Researcher: The surface this minibinder covers, on a retroviral-type aspartyl protease from TACK group archaea, is a patch of largely hydrophobic strands bordered by loops and a helix, with charged side chains around it.

The target sequence is MGFLRIKARIWNVEDLSRATEVELLADTGAIYTVLPSSLLKSLGVKPIGRRRFRLTDNRIVERDIGVIGIQIGDRWSYTPVVFGDEGVYILGAVTLEELGLEVDPVKGVLKPAELLLF

The starting binder is SMSLEEYRALMEKVLGPERYARTMAEVERRFRAAGGSDDGDDDDELLDIMADAFLDALEQRRQ

How does the binder sit there?

Modeller: Its first and third helices lie across target Ile48, Val67, Tyr78 and Pro80, with acidic side chains facing target Arg51. All structures here are computed, and whether binding goes up or down is a prediction that no measurement has checked.

Researcher: Each variant is compared with its parent, the best design so far, and replacements are always in the binder. Take p.Ala51Val/p.Gln63Arg. Ala51 grazes target Ile48 and Gly49, while Gln63 has no lasting contact.

Modeller: It ranks worse. Val51 rests on target Ile48 and Arg63 stays free, while binder Phe54 gains target Val67 and binder Leu55 loses Gly49. These shifts don't explain the drop.

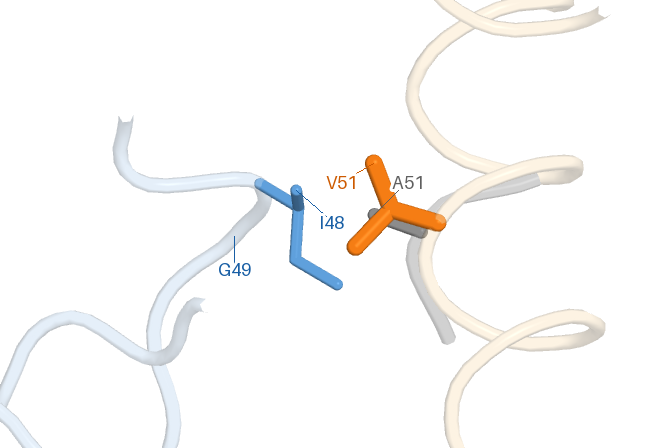
p.Ala51Val beside target Ile48 and Gly49, with the old side chain gray, the new one orange and target residues blue. The close-ups each come from a single predicted structure, whose polar contacts are dashed; some don't hold up in repeat predictions, and the text doesn't count them.

Researcher: What about p.Lys13Ala/p.Leu58Phe? Lys13 hydrogen-bonds to the backbone of target Val13 and touches Val13 and Tyr78; Leu58 sits against target Pro80.

Modeller: The pair is predicted to weaken binding greatly, and no reliable placement emerges. Alanine cannot make that hydrogen bond, and a rigid ring may crowd Pro80; either could be responsible.

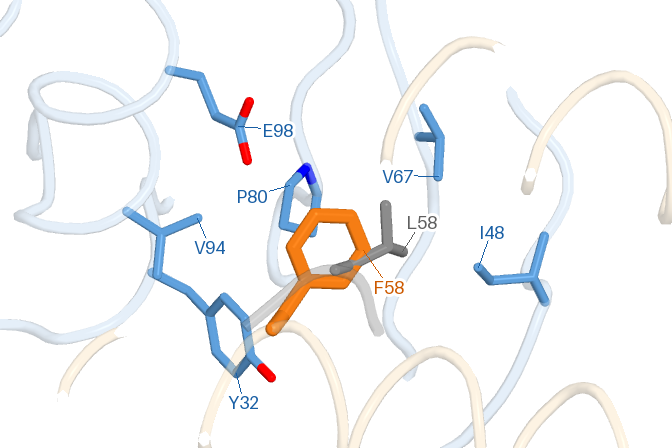
p.Leu58Phe near target Val67, Pro80 and Val94.

Researcher: And p.Leu55Gln/p.Glu59Asp? Leu55 lies among target Ile48, Gly49, Arg51 and Ile65. Glu59 hydrogen-bonds to target Tyr32 and forms a salt bridge with Arg51.

Modeller: This scores far below the parent, with its position on the target uncertain. Glutamine probably suits that greasy spot poorly, and aspartate may fall short of glutamate's partners.

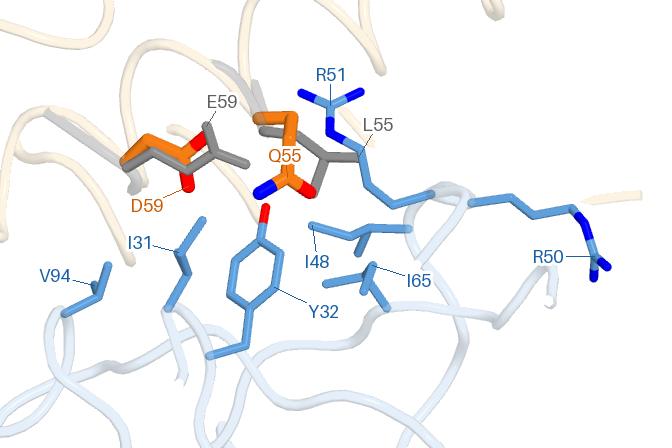
p.Leu55Gln/p.Glu59Asp laid onto the parent's pose, near target Tyr32, Ile48, Arg51 and Ile65.

Researcher: How does p.Ala51Leu/p.Gln63Arg fare, again replacing the lightly touching alanine and the free glutamine?

Modeller: It ranks about level. Leu51 covers target Ile48, Gly49 and Arg51, and Arg63 finds no partner. Binder Glu6 gains a salt bridge to target Lys46, but binder Leu55 loses Ile48 and Gly49, and binder Asp56 loses Arg51. Gains and losses may cancel.

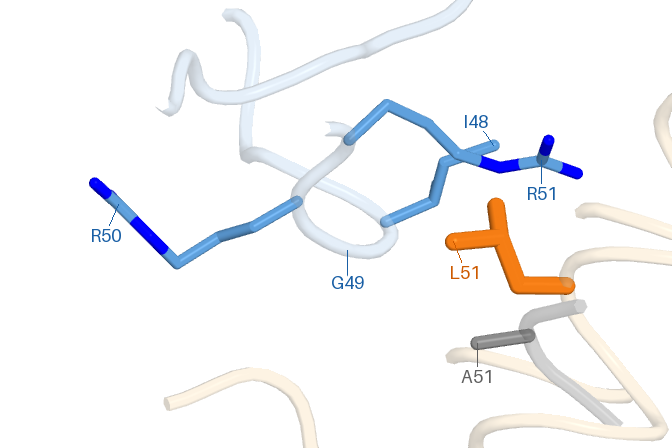
p.Ala51Leu beside target Ile48, Gly49 and Arg51.

Researcher: Consider p.Tyr7Leu/p.Glu59Arg. Tyr7 touches target Ile48 and hydrogen-bonds to its backbone; Glu59 engages target Tyr32 and Arg51.

Modeller: That is expected to enhance affinity, and it becomes the parent. Leu7 keeps Ile48 without the hydrogen bond, and Arg59 leans on target Val94. Binder Met2 and Ala51 settle against Ile48, and binder Glu6 pairs with target Lys46. Closer packing around Ile48 may outweigh the lost polar bonds, though neither replacement can be credited alone.

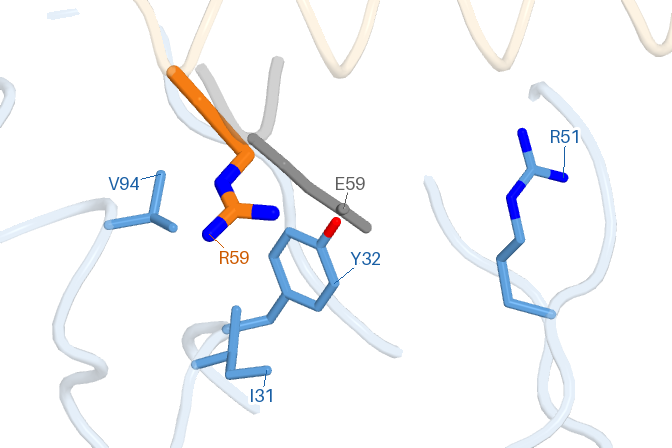
p.Glu59Arg among target Tyr32, Arg51 and Val94.

Researcher: What does p.Leu10Ile/p.Asp52Glu do? Leu10 now touches target Val13 and Glu14, and Asp52 forms a salt bridge with target Arg51.

Modeller: It is expected to hurt. Glu52 preserves the bridge, but Ile10 retains only Glu14. Branching closer to the backbone may keep isoleucine from fitting against Val13.

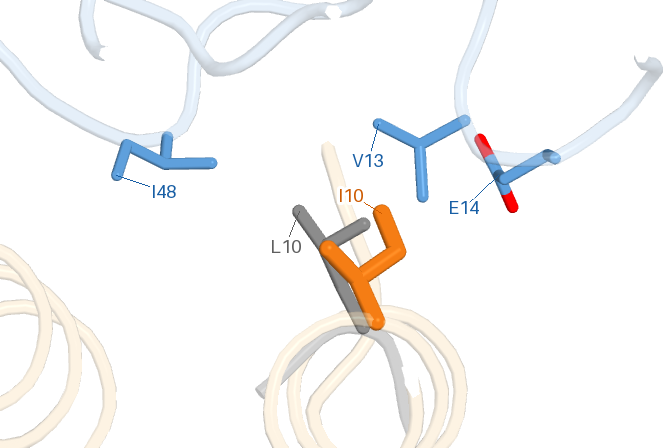
p.Leu10Ile near target Val13, Glu14 and Ile48.

Researcher: In p.Val14Tyr/p.Leu58Ala, the old valine meets target Tyr78 and the old leucine covers target Val67 and Pro80. What happens?

Modeller: It ranks much worse. Tyr14 reaches target Tyr78, Pro80 and Glu98, hydrogen-bonding to the glutamate, while Ala58 only brushes Pro80 and Val94. Binder Lys13 loses its hold on target Val13. The tyrosine may push the first helix aside without making up for the missing leucine.

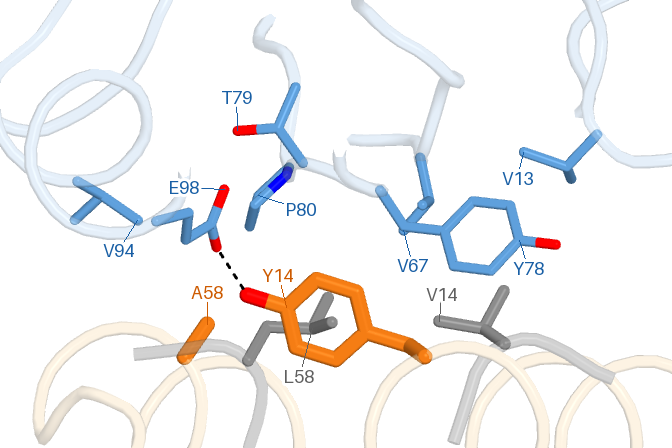
p.Val14Tyr/p.Leu58Ala with target Val67, Tyr78, Pro80 and Glu98.

Researcher: And p.Val14Arg/p.Leu58Phe, replacing those same neighbours of target Tyr78, Val67 and Pro80?

Modeller: A large loss of affinity is predicted, without a trustworthy binding arrangement. Arginine brings length and charge to a hydrophobic site, and phenylalanine may be too bulky. Their effects can't be separated.

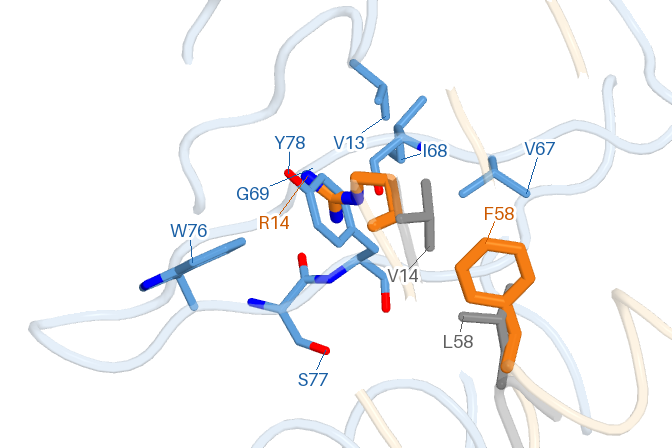
p.Val14Arg/p.Leu58Phe laid onto the parent's pose, near target Val13, Val67 and Tyr78.

Researcher: Next is p.Met2Gln/p.Leu58Thr. Met2 lies along target Lys46 and Ile48, and Leu58 spans target Val67 and Pro80.

Modeller: The variant falls far below the parent in the ranking. Gln2 makes no stable contact, Thr58 keeps only Pro80, and binder Ala51 and Leu55 come off Ile48. Both replacements are more polar, which probably leaves the hydrophobic strands poorly covered.

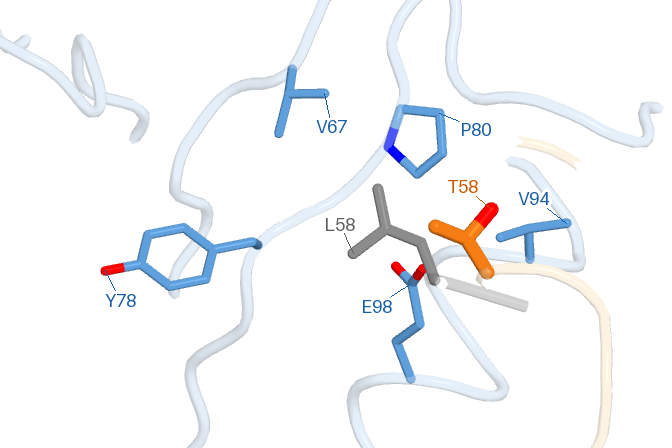
p.Leu58Thr near target Val67, Tyr78 and Pro80.

Researcher: What of p.Glu6Asp/p.Lys13Trp? Glu6 pairs with target Lys46, and Lys13 holds target Val13 through packing and a backbone hydrogen bond.

Modeller: It is expected to hurt badly. The shorter Asp6 hardly reaches Lys46, and Trp13 gives up Val13 for a hydrogen bond to target Tyr78. The first helix seems to lose its anchoring at both spots.

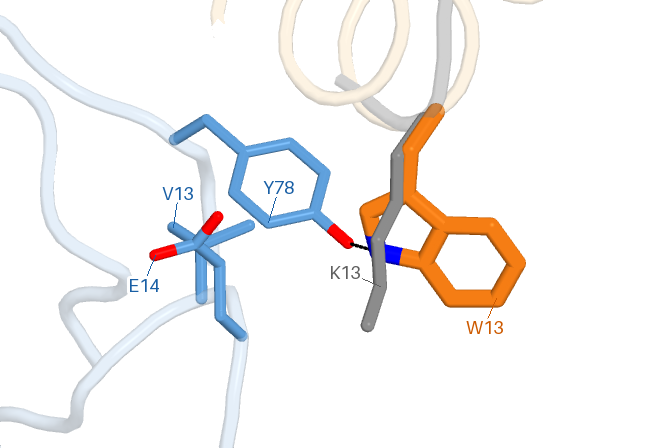
p.Lys13Trp beside target Val13, Glu14 and Tyr78.

Researcher: Then p.Leu10Glu/p.Arg59Thr, where Leu10 touches target Val13 and Glu14, and Arg59 touches target Val94?

Modeller: Binding is predicted to weaken sharply. Thr59 contacts target Tyr32 and Val94. Glu10 still meets Val13 but puts a negative charge next to Glu14, so repulsion is a likely contributor.

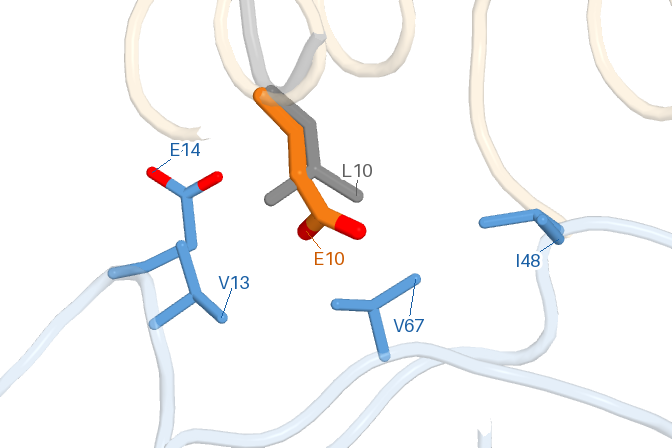
p.Leu10Glu near target Val13 and Glu14.

Researcher: How about p.Asp52Ser/p.Phe54Tyr? Asp52 pairs with target Arg51, and Phe54 lies over target Ile48 and Val67.

Modeller: It scores well below the parent, a large drop. Ser52 loses touch with the target, while Tyr54 keeps both neighbours. The missing salt bridge could explain it, as could a hydroxyl in hydrophobic surroundings.

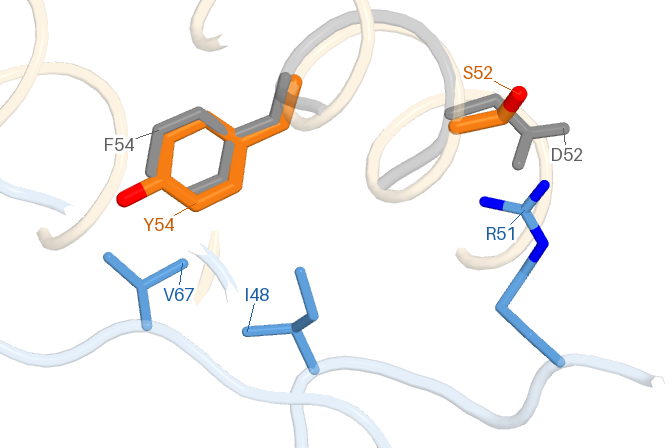
p.Asp52Ser/p.Phe54Tyr with target Ile48, Arg51 and Val67.

Researcher: And p.Asp52Glu/p.Phe54Leu, at those same contacts with target Arg51, Ile48 and Val67?

Modeller: Little change is expected. Glu52 maintains the bridge, and Leu54 only skims Ile48 and Val67. This suggests the ring is dispensable while the acid remains, and points to Ile10 as the likelier problem in the earlier Glu52 variant.

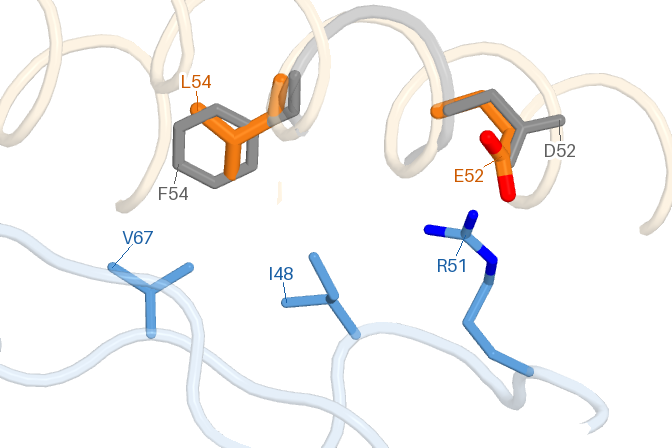
p.Asp52Glu/p.Phe54Leu with target Ile48, Arg51 and Val67.

Researcher: Take p.Ala51Val/p.Leu58Met. Ala51 rests on target Ile48 in this parent, and Leu58 on target Val67 and Pro80.

Modeller: This is predicted to strengthen binding, so it is the new parent. Val51 touches target Ile48 and Arg51, and Met58 keeps leucine's partners. Binder Asp48 gains a salt bridge and a backbone hydrogen bond with target Arg51, and binder Arg59 pairs with target Glu97. Flexible methionine may let the third helix settle better. Val51 was also in a variant that ranked worse, so its contribution is unclear.

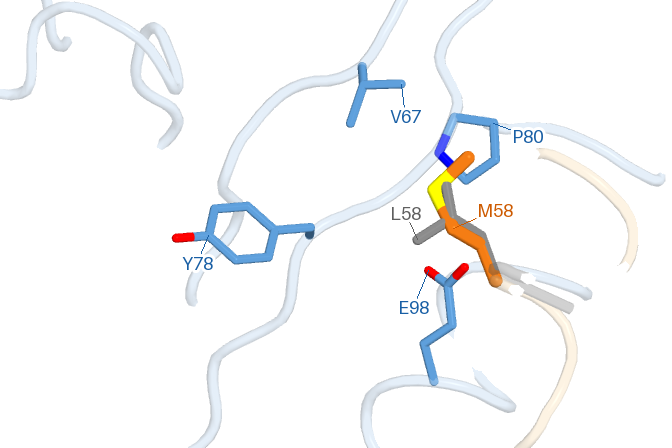
p.Leu58Met among target Val67, Tyr78 and Pro80.

Researcher: What follows from p.Leu10Tyr/p.Asp48Ser? Leu10 contacts target Val13, and Asp48 has those links to target Arg51.

Modeller: It is expected to reduce affinity. Tyr10 spreads over target Val13, Glu14, Ile48 and Val67, hydrogen-bonding to the Val67 backbone. Ser48 keeps the backbone hydrogen bond but loses the salt bridge, and binder Glu6 parts from target Lys46. The extra packing apparently doesn't repay the lost charge pairs.

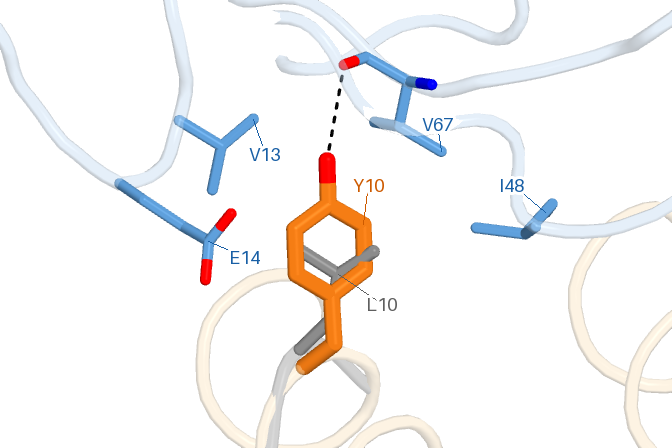
p.Leu10Tyr with target Val13, Glu14, Ile48 and Val67.

Researcher: And p.Arg59Ala/p.Arg62His? Arg59 touches target Val94 and pairs with Glu97; Arg62 has no regular partner in this parent.

Modeller: The ranking hardly moves. Ala59 still meets Val94, His62 brushes Glu97, and binder Arg61 reaches target Glu98. The bridge to Glu97 seems to add little, perhaps because it is exposed to water.

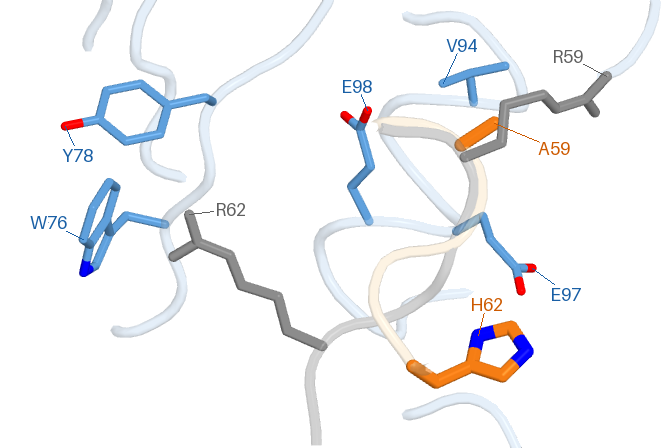
p.Arg59Ala/p.Arg62His near target Val94, Glu97 and Glu98.

Researcher: What about p.Arg59Ala/p.Gln63Arg, replacing that partner of target Val94 and Glu97 along with the unengaged Gln63?

Modeller: It scores about even with the parent. Ala59 retains Val94 and Arg63 stays off the target, further suggesting that position 59 needs no positive charge.

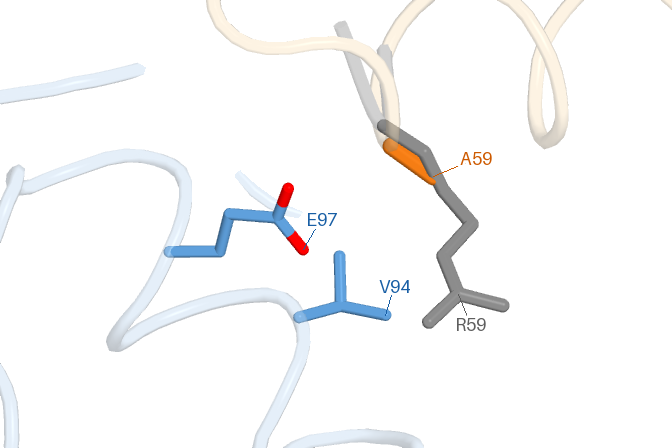
p.Arg59Ala beside target Val94 and Glu97.

Researcher: Consider p.Val51Met/p.Arg59Glu. Val51 touches target Ile48 and Arg51, and Arg59 engages target Val94 and Glu97.

Modeller: Predicted affinity is essentially unchanged. Met51 extends along target Ile48, Gly49 and Arg50, while binder Asp48 loses its backbone hydrogen bond to target Arg51. Glu59 touches Val94 and regains its hydrogen bond to target Tyr32. Position 59 may accept either charge because each finds a partner.

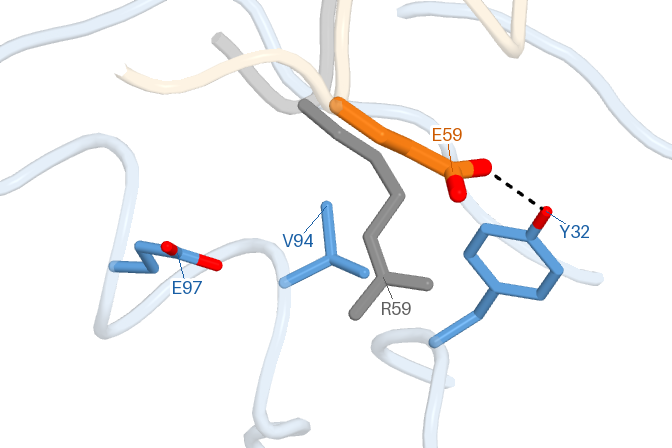
p.Arg59Glu among target Tyr32, Val94 and Glu97.

Researcher: And p.Leu4Pro/p.Leu47Ala, where neither leucine makes a persistent contact with the target?

Modeller: It ranks much the same. Both new residues also stay clear of the interface. Proline can disrupt helices, but is probably tolerated this near the start of one.

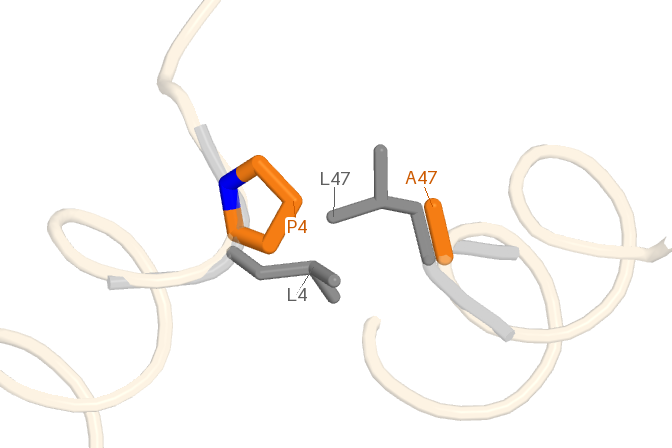
p.Leu4Pro/p.Leu47Ala, with no target residue close enough to be drawn.

Researcher: Which design comes out on top?

Modeller: The one carrying p.Tyr7Leu/p.Ala51Val/p.Leu58Met/p.Glu59Arg. It ranks better than the starting binder, and its interface is modelled with confidence.

Its sequence is SMSLEELRALMEKVLGPERYARTMAEVERRFRAAGGSDDGDDDDELLDIMVDAFLDAMRQRRQ

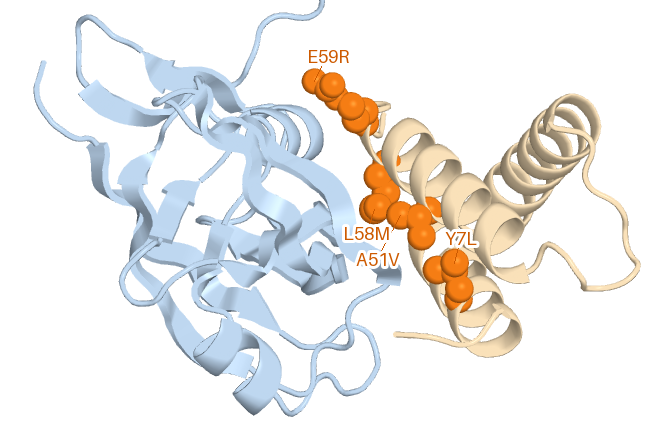
The whole final complex, with the target pale blue, the binder pale orange and side chains that differ from the start as orange spheres.

Researcher: So what does this target want from a binder?

Modeller: The predictions favor hydrophobic cover for its strands, with the caveat that replacements came in pairs. Binder Met2, Leu7, Val51 and Phe54 surround target Ile48, Leu55 meets target Ile65 and Pro80, and Met58 spans target Val67 and Pro80. Position 58 does best with methionine or leucine; every variant with phenylalanine, alanine or threonine there ranks far worse. On the first helix, the predictions favor Leu10 and Lys13 against target Val13, and the compact Val14 against target Tyr78.

They also favor acids at binder positions 48 and 52 facing target Arg51, and a glutamate at 6 to reach target Lys46. Position 59 tolerates arginine, alanine or glutamate, while 4, 47 and 63 seem to matter little. The things to avoid appear to be polar replacements at 2, 54, 55 and 58, bulk at 14, an acid beside target Glu14, and trading the salt bridges at target Arg51 and Lys46 for extra packing.